# A minibinder against a Ramlibacter surface antigen domain-containing protein

Target sequence: MQPLAWTLLAGLGVACPLAWSQGVRSAQDTPLAMFDDEDIRLMQGAIQQALDSGQRVEWRNDKTRSRGTATPSPAATENCRNLAVENRHKSKVGNMKYQFCKVDGTWKAVS

Starting binder, 74 residues: MSIEEELIRIFKGENQLEASIEAILYLRRAKKEGRKLTREVAERVAEKASGGDPEKAEAIKELLLALIEKMESQ

The two are predicted to dock like this:
């Protein structure tokens, strides 16, 4: 049984769904809830640039004390890329992993 | 369409990042129109949009509750 908090019964290596990370505290993106419109725009631009270039992109907004990174890596399917997104707002940190695939010339998140 | 119905539609999308961004922007518009997300509605949305996936339900609930707290502090 899974209380989220722990569910883990000590690092069982159980096949927890890979849709969420094994880290109990980093599987959430609560910094995103704190982002203002400019933060979201900067994050989306960094994501787009990372997907297009295949290179890590950082962004920062000192007005809100927000920042983040988007780190792409190859996916098994050649029109797709994996993307590790770290978001920060003040002392809160969130880490999420997504997969994007290029559909009709546009990167669409598929997971 | 009520806030509850629209958020359920948004989070039933398969893309967590796009759904989260769309929900944030929708709720900011709703607040400007004088409409308000309550904690009770957020919990129902998380349950109904999750399709029985407890990790998805918790992620939706935590995002929506964080948004409610931010909007109450403004």
């Amino acid at each position: 049984m899974q209380p989220l908090a722990w569910t883990l019964l000590a690092g069982l290596g159980v096949a927890c769904p890979l849709a969420w990370s094994q880290g109990v505290r980093s599987a959430q993106d609560t910094p995103l809830a704190m982002f203002d419109d400019e933060d979201i725009r900067l994050m989306q631009g960094a994501i787009q640039q990372a997907l297009d270039s295949g290179q890590r992109v950082e962004w920062r907004n000192d007005k809100t004390r927000s920042r983040g990174t988007a780190t792409p890596s190859p996916a098994a399917t050649e029109n797709c890329r994996n993307l590790a997104v770290e978001n920060r707002h003040k002392s809160k940190v969130g880490n999420m992993k997504y997969q994007f695939c290029k559909v009709d010339g546009t990167w669409k998140a598929v997971s | 369409m009520s806030i509850e119905e629209e958020l359920i539609r948004i989070f039933k999308g398969e893309n967590q990042l796009e759904a989260s961004i769309e929900a944030i922007l929708y709720l900011r518009r709703a607040k400007k129109e004088g409409r308000k997300l309550t904690r009770e509605v957020a919990e129902r949305v998380a349950e109904k949009a999750s399709g029985g996936d407890p990790e998805k339900a918790e992620a939706i609930k935590e995002l929506l509750l964080a948004l409610i707290e931010k909007m109450e502090s403004q």

All structures and binding effects here, however plausible, are computed predictions rather than measurements.

## Binder helices 2 and 4

Computed against the starting design, Gln16Ser is about flat for binding. In helix 2, Gln16 only grazes target Met96 and Tyr98, while serine rests against target Trp20, and binder Glu62 loses contact with target Gln28. These changes may offset one another. The starting sequence remains the working design.

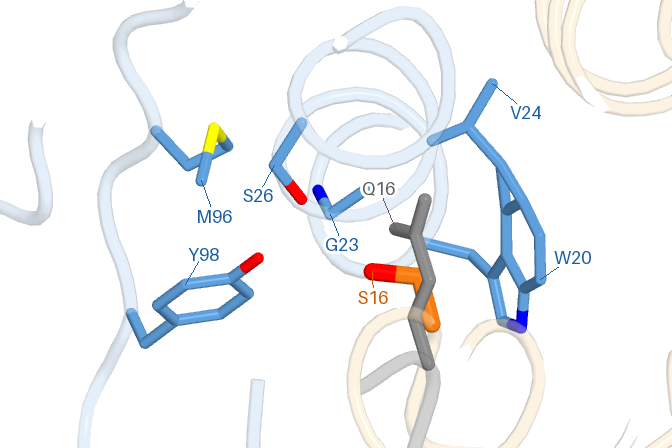
Gln16Ser near target Trp20, Met96 and Tyr98, with the old side chain gray, the new one orange and target residues blue. Throughout, dashed lines are the polar contacts of just the one model drawn; only those that persist from model to model count as bonds in the text.

Glu18Asp + Ala59Ser is predicted to be strongly favorable for binding, and becomes the working design. Position 18 gives up a faint contact with target Ala109. In helix 4, Ala59 has no steady partner, whereas serine just reaches target Ala27 and Met96. Its hydroxyl could suit the exposed backbone of the Ala27 loop, but these light contacts hardly explain so large a gain, and neither mutation is tested alone.

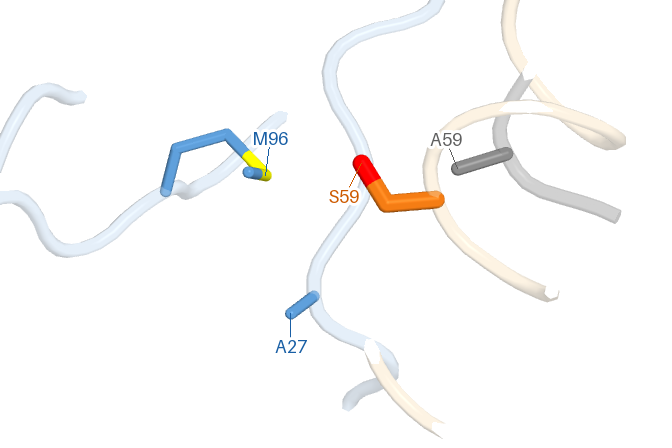
Ala59Ser beside target Ala27 and Met96.

The complex bearing Ile24Phe + Leu67Met + Lys70Leu is likely far looser than with the working design, and the variant is dropped. The original side chains lie against target Leu32, Ala33 and Met34, respectively, on a short helical stretch. The variant cannot be placed reliably, so crowding by the phenylalanine ring or loss of the lysine's amine can only be guessed at.

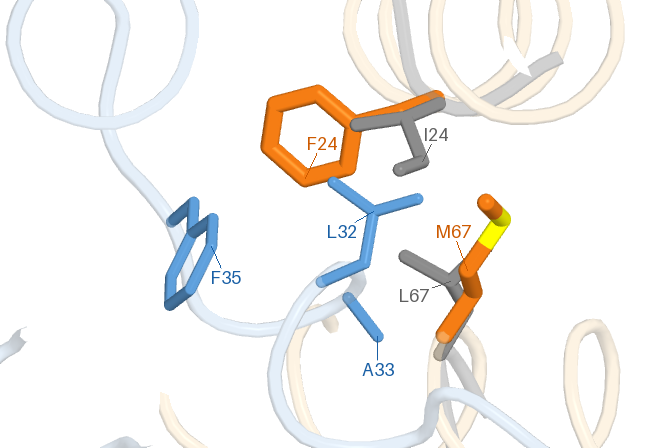
Ile24Phe and Leu67Met laid onto the earlier design's pose, with target Leu32, Ala33 and Phe35.

When Ile21Gln + Leu67Phe is applied, predicted binding weakens sharply, so neither mutation is kept. Ile21 sits against target Ile40, Met43 and Gln44. Glutamine gains a hydrogen bond to Gln44 but loses Ile40, and Phe67, despite its size, only brushes target Ala33. Binder Leu17 and Ile24 gain contacts, while binder Arg28 loses its hydrogen bond to the target Phe35 backbone. A polar amide on a largely nonpolar patch, an ill-fitting ring, or both could be responsible.

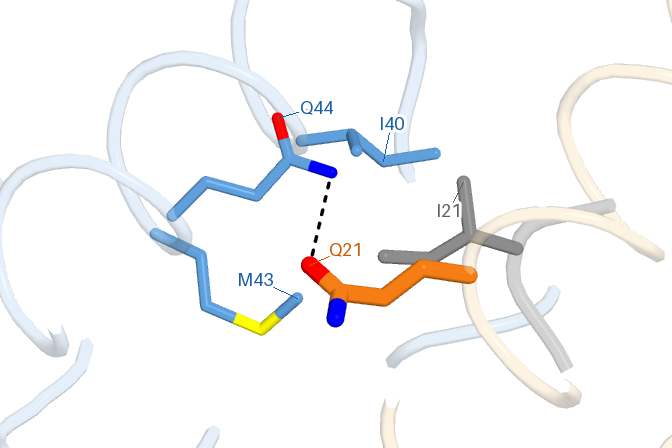
Ile21Gln against target Ile40, Met43 and Gln44.

Introducing Leu67Ala raises the binder's predicted affinity, and this variant becomes the working design. Alanine makes less contact with target Ala33 than leucine does, but helix 2 rearranges its contacts: Ile21 trades target Ile40 for Leu32, and Ile24 trades Leu32 for Ala33. A small, helix-friendly side chain at 67 may let the target's short helix settle better against the binder.

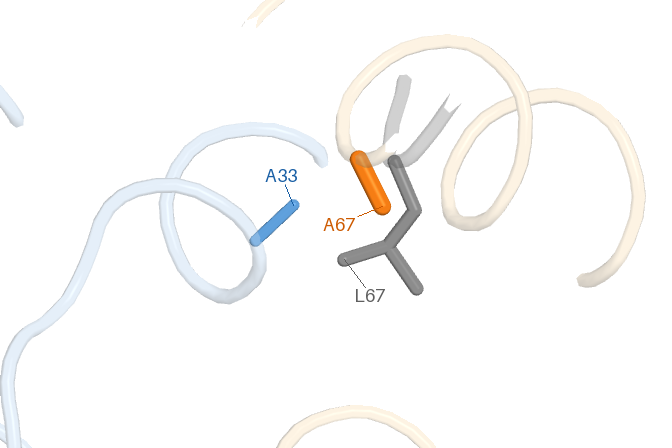
Leu67Ala next to target Ala33.

## Around the interface and along its edges

The Ile8Val variant's affinity is estimated to be close to that of the working design, which stays unchanged. Neither side chain at this helix 1 position makes lasting contact with the target, so removing a methyl group probably matters little.

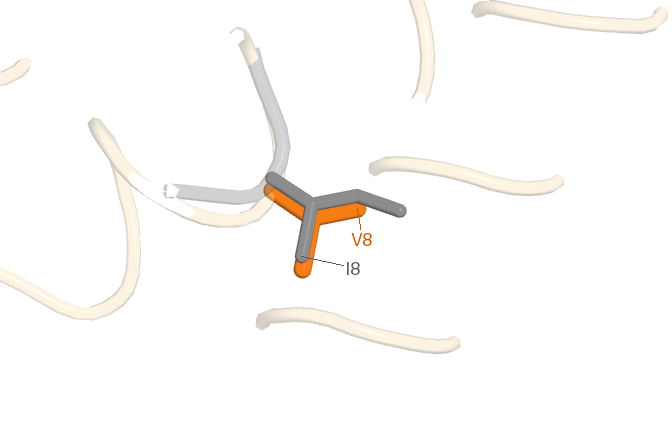
Ile8Val, with no target residue close enough to be drawn.

Computed against the working design, Ala67Val + Lys70Gly is strongly negative for binding and is set aside. Valine presses more fully on target Ala33. Glycine loses the lysine's hydrogen bond to the target Met34 backbone and nearly all contact with that residue. The pose shifts, and binder Ile24 replaces Ile21 against target Leu32. Both new residues are also poorer helix formers, so either could contribute.

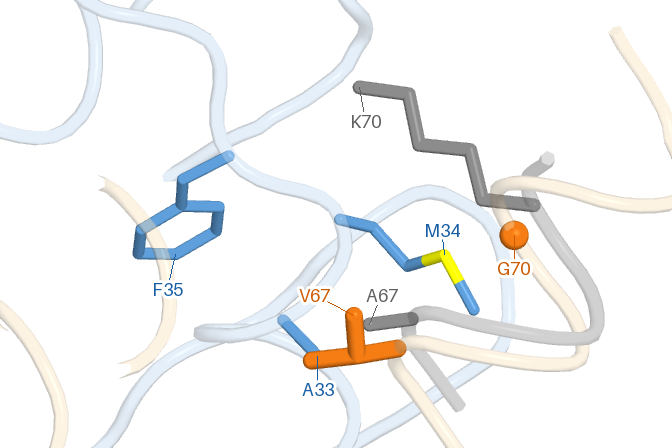
Lys70Gly and Ala67Val beside target Ala33, Met34 and Phe35.

Asn15Pro is predicted to be highly unfavorable for binding and is not kept. Asn15, in the loop before helix 2, rests on Ala109 in a target strand. With proline, no dependable pose emerges. Its ring restricts the backbone and removes an amide hydrogen, which may be incompatible with the shape this loop needs.

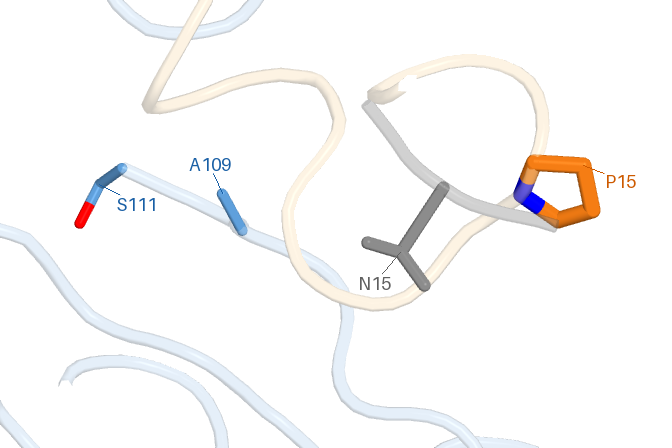
Asn15Pro near target Ala109 and Ser111.

The complex bearing Leu25Lys is likely about as tight as with the working design, which is retained. Both side chains in helix 2 only skim target Asp37 and Ile40, although binder Ile21 regains Ile40. The lysine forms no salt bridge with Asp37, suggesting that a nearby opposite charge is not enough at this peripheral position.

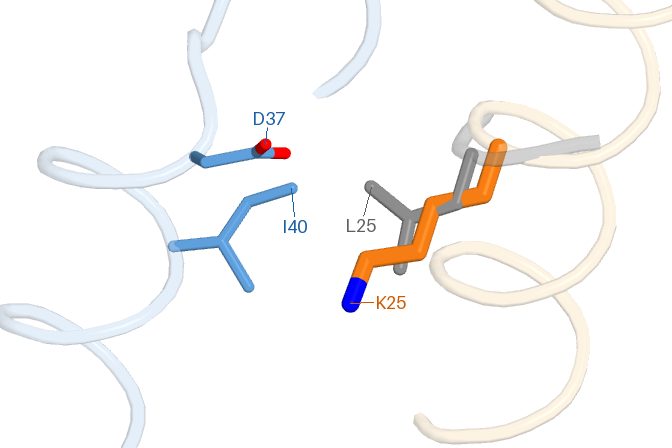
Leu25Lys near target Asp37 and Ile40.

When Ala66Asn is applied, the modelled interaction weakens greatly, and the mutation is discarded. Ala66 in helix 4 lies against target Thr30. Asparagine keeps that contact and adds target Met34, but gains no hydrogen bond to the target. The likely cost is a larger polar group confined without a partner, perhaps compounded by asparagine's low helix propensity.

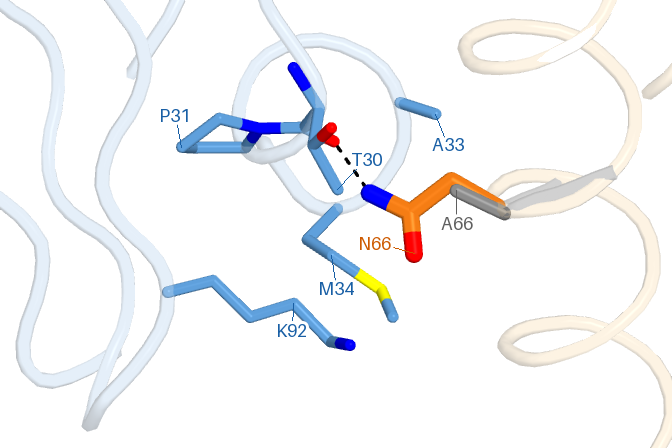
Ala66Asn among target Thr30, Pro31, Ala33, Met34 and Lys92.

Introducing Ile8Val + Glu14Asn + Ser20Asn raises predicted affinity, and all three mutations enter the working design. Position 8 and loop position 14 make no steady target contact before or after. In helix 2, Ser20 lightly touches target Leu32, and asparagine extends that light touch to target Met96 and Tyr98. Binder Leu63 loses contact with target Ala33. Since Ile8Val alone is about neutral, the gain probably involves one or both asparagines, though the contacts do not settle why.

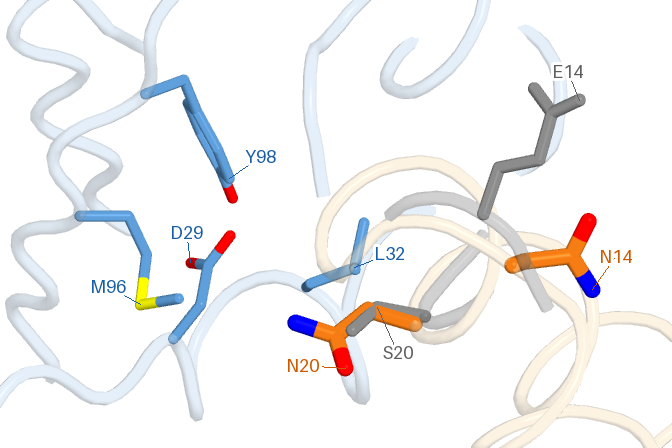
Ser20Asn and Glu14Asn, with target Asp29, Leu32, Met96 and Tyr98.

## The target's Met34 to Asp37 stretch and the Tyr98 patch

The Lys70Pro variant's affinity is estimated to be lower than that of the working design, so lysine stays. Proline still lies against target Met34 but cannot donate the hydrogen bond to its backbone. Losing that bond, distorting the end of helix 4, or both may account for the drop.

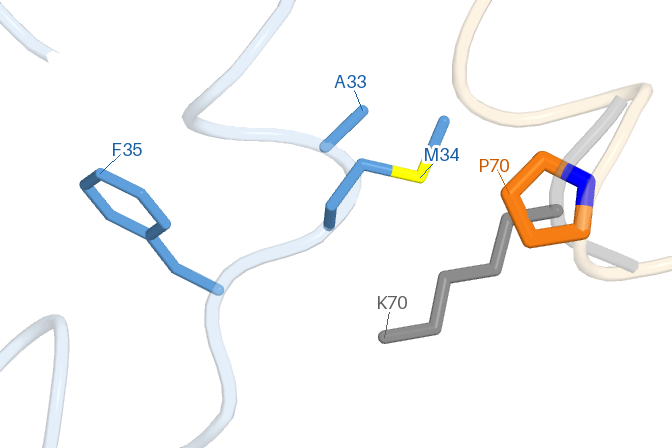
Lys70Pro beside target Ala33, Met34 and Phe35.

Computed against the working design, Asn15Pro + Leu17Ser + Ala67Glu is heavily negative for binding and is dropped. Beforehand, Asn15 meets target Ala109, Leu17 nestles against target Ile47 and Tyr98, and Ala67 grazes target Ala33. The variant's placement is too uncertain to assign new contacts. Asn15Pro has a similar effect alone, so this says little about the other mutations.

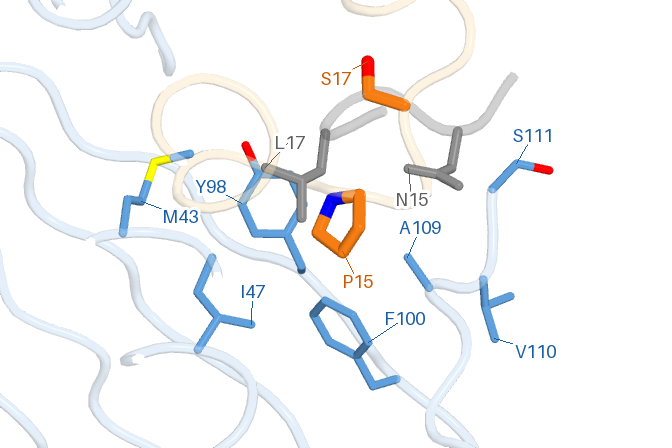
Asn15Pro and Leu17Ser laid onto the earlier design's pose, near target Ile47, Tyr98, Phe100 and Ala109.

Ile24Val + Arg28Leu is predicted to be unfavorable for binding and is not carried forward. Valine keeps target Ala33 and adds Leu32 and Ile40, while binder Leu25 settles against Ile40 and Ile21 leaves Leu32. Arg28 forms a salt bridge with target Asp37 and a hydrogen bond to the target Phe35 backbone. Leucine loses both and merely leans on target Asp36. The added nonpolar contacts apparently cannot replace arginine's fit to this acidic stretch.

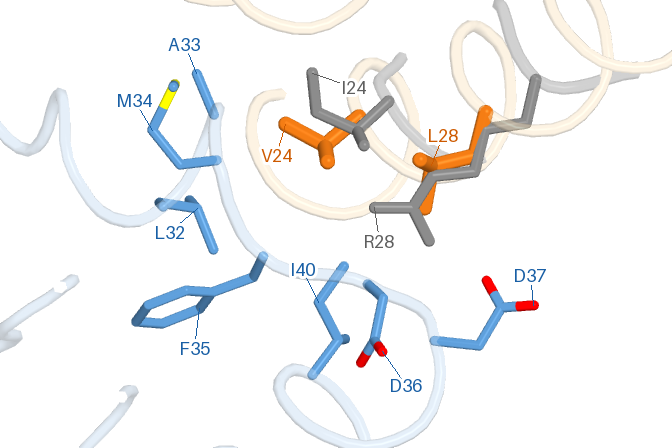
Arg28Leu and Ile24Val by the target stretch from Leu32 to Asp37, and Ile40.

The complex bearing Leu17Glu + Arg28Gln + Lys70Arg is likely much looser, leaving the working design in place. Glu17 keeps target Tyr98 but trades Ile47 for Phe100, putting a charge against aromatic rings. Gln28 preserves the bond to the target Phe35 backbone but loses the Asp37 salt bridge. Arg70 bonds to the backbone of target Ala33, Met34 and Phe35, and binder Asn15 gains a bond to the target Ala109 backbone. The misplaced charge and missing salt bridge plausibly outweigh these gains, though no mutation is isolated.

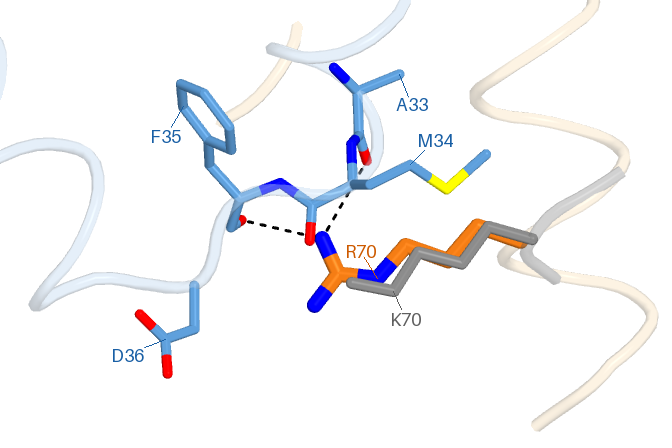
Lys70Arg along target Ala33, Met34, Phe35 and Asp36.

When Leu17Met + Arg28Val + Glu62Thr is applied, predicted binding weakens markedly, and the variant is set aside. Methionine stays on target Tyr98 but exchanges Ile47 for Phe100. Val28 has no stable hold on the target. In helix 4, Glu62 rests against target Gln28, whereas threonine only brushes Gln28 and Thr30. Binder Glu69 also loses its salt bridge to target Lys92, and Lys70 its bond to the target Met34 backbone. Polar anchoring thus erodes on both helices, which may explain the decline.

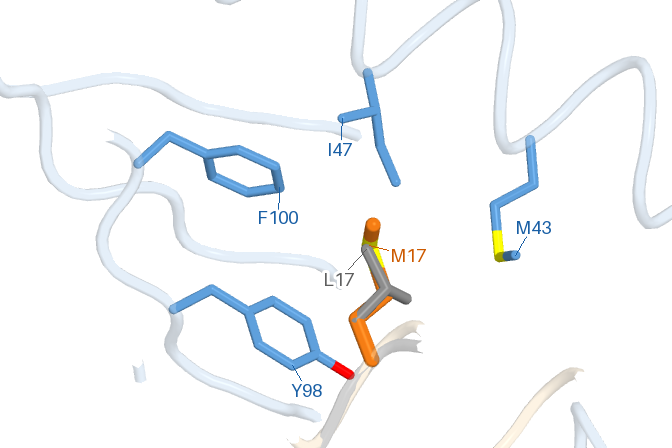
Leu17Met among target Met43, Ile47, Tyr98 and Phe100.

## What the predictions favor

The best design carries Ile8Val + Glu14Asn + Glu18Asp + Ser20Asn + Ala59Ser + Leu67Ala. It is predicted to bind far better than the start, with a confidently modelled interface.

Final sequence: MSIEEELVRIFKGNNQLDANIEAILYLRRAKKEGRKLTREVAERVAEKASGGDPEKAESIKELLLAAIEKMESQ

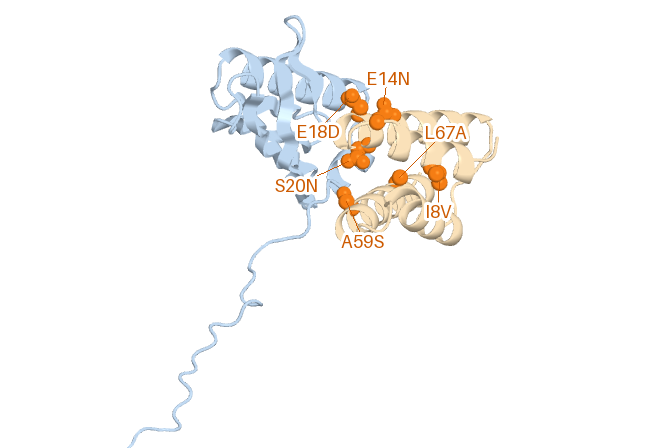
The whole final complex, with the target pale blue, the binder pale orange and side chains that differ from the start as orange spheres.

On helix 2, the predictions favor aliphatic side chains: Leu17 against target Ile47 and Tyr98, Ile21 against Leu32, Met43 and Gln44, and Ile24 against Ala33. Arg28 pairs with target Asp37 and the Phe35 backbone. Every variant replacing it fares worse, although each carries other mutations too. In the preceding loop, Asn15 rests on target Ala109.

On helix 4, they favor alanine at 66 and 67, facing target Thr30 and Ala33, and a lysine at 70 that reaches the Met34 backbone. In the final model, Ser59 hydrogen-bonds to the target Ala27 backbone, Glu62 and Leu63 lie against target Gln28 and Leu32, and Glu69 pairs with target Lys92.

The clearest things to avoid are proline at 15 or 70 and asparagine at 66. Combined mutations also argue, less directly, against bulk at 67 and polar residues at 17 or 21. Positions 8, 16 and 25 tolerate the substitutions tried. Extra contacts alone do not ensure better predicted binding: this target appears to prefer small residues close to its short helix, with charged and hydrogen-bonding partners held around it.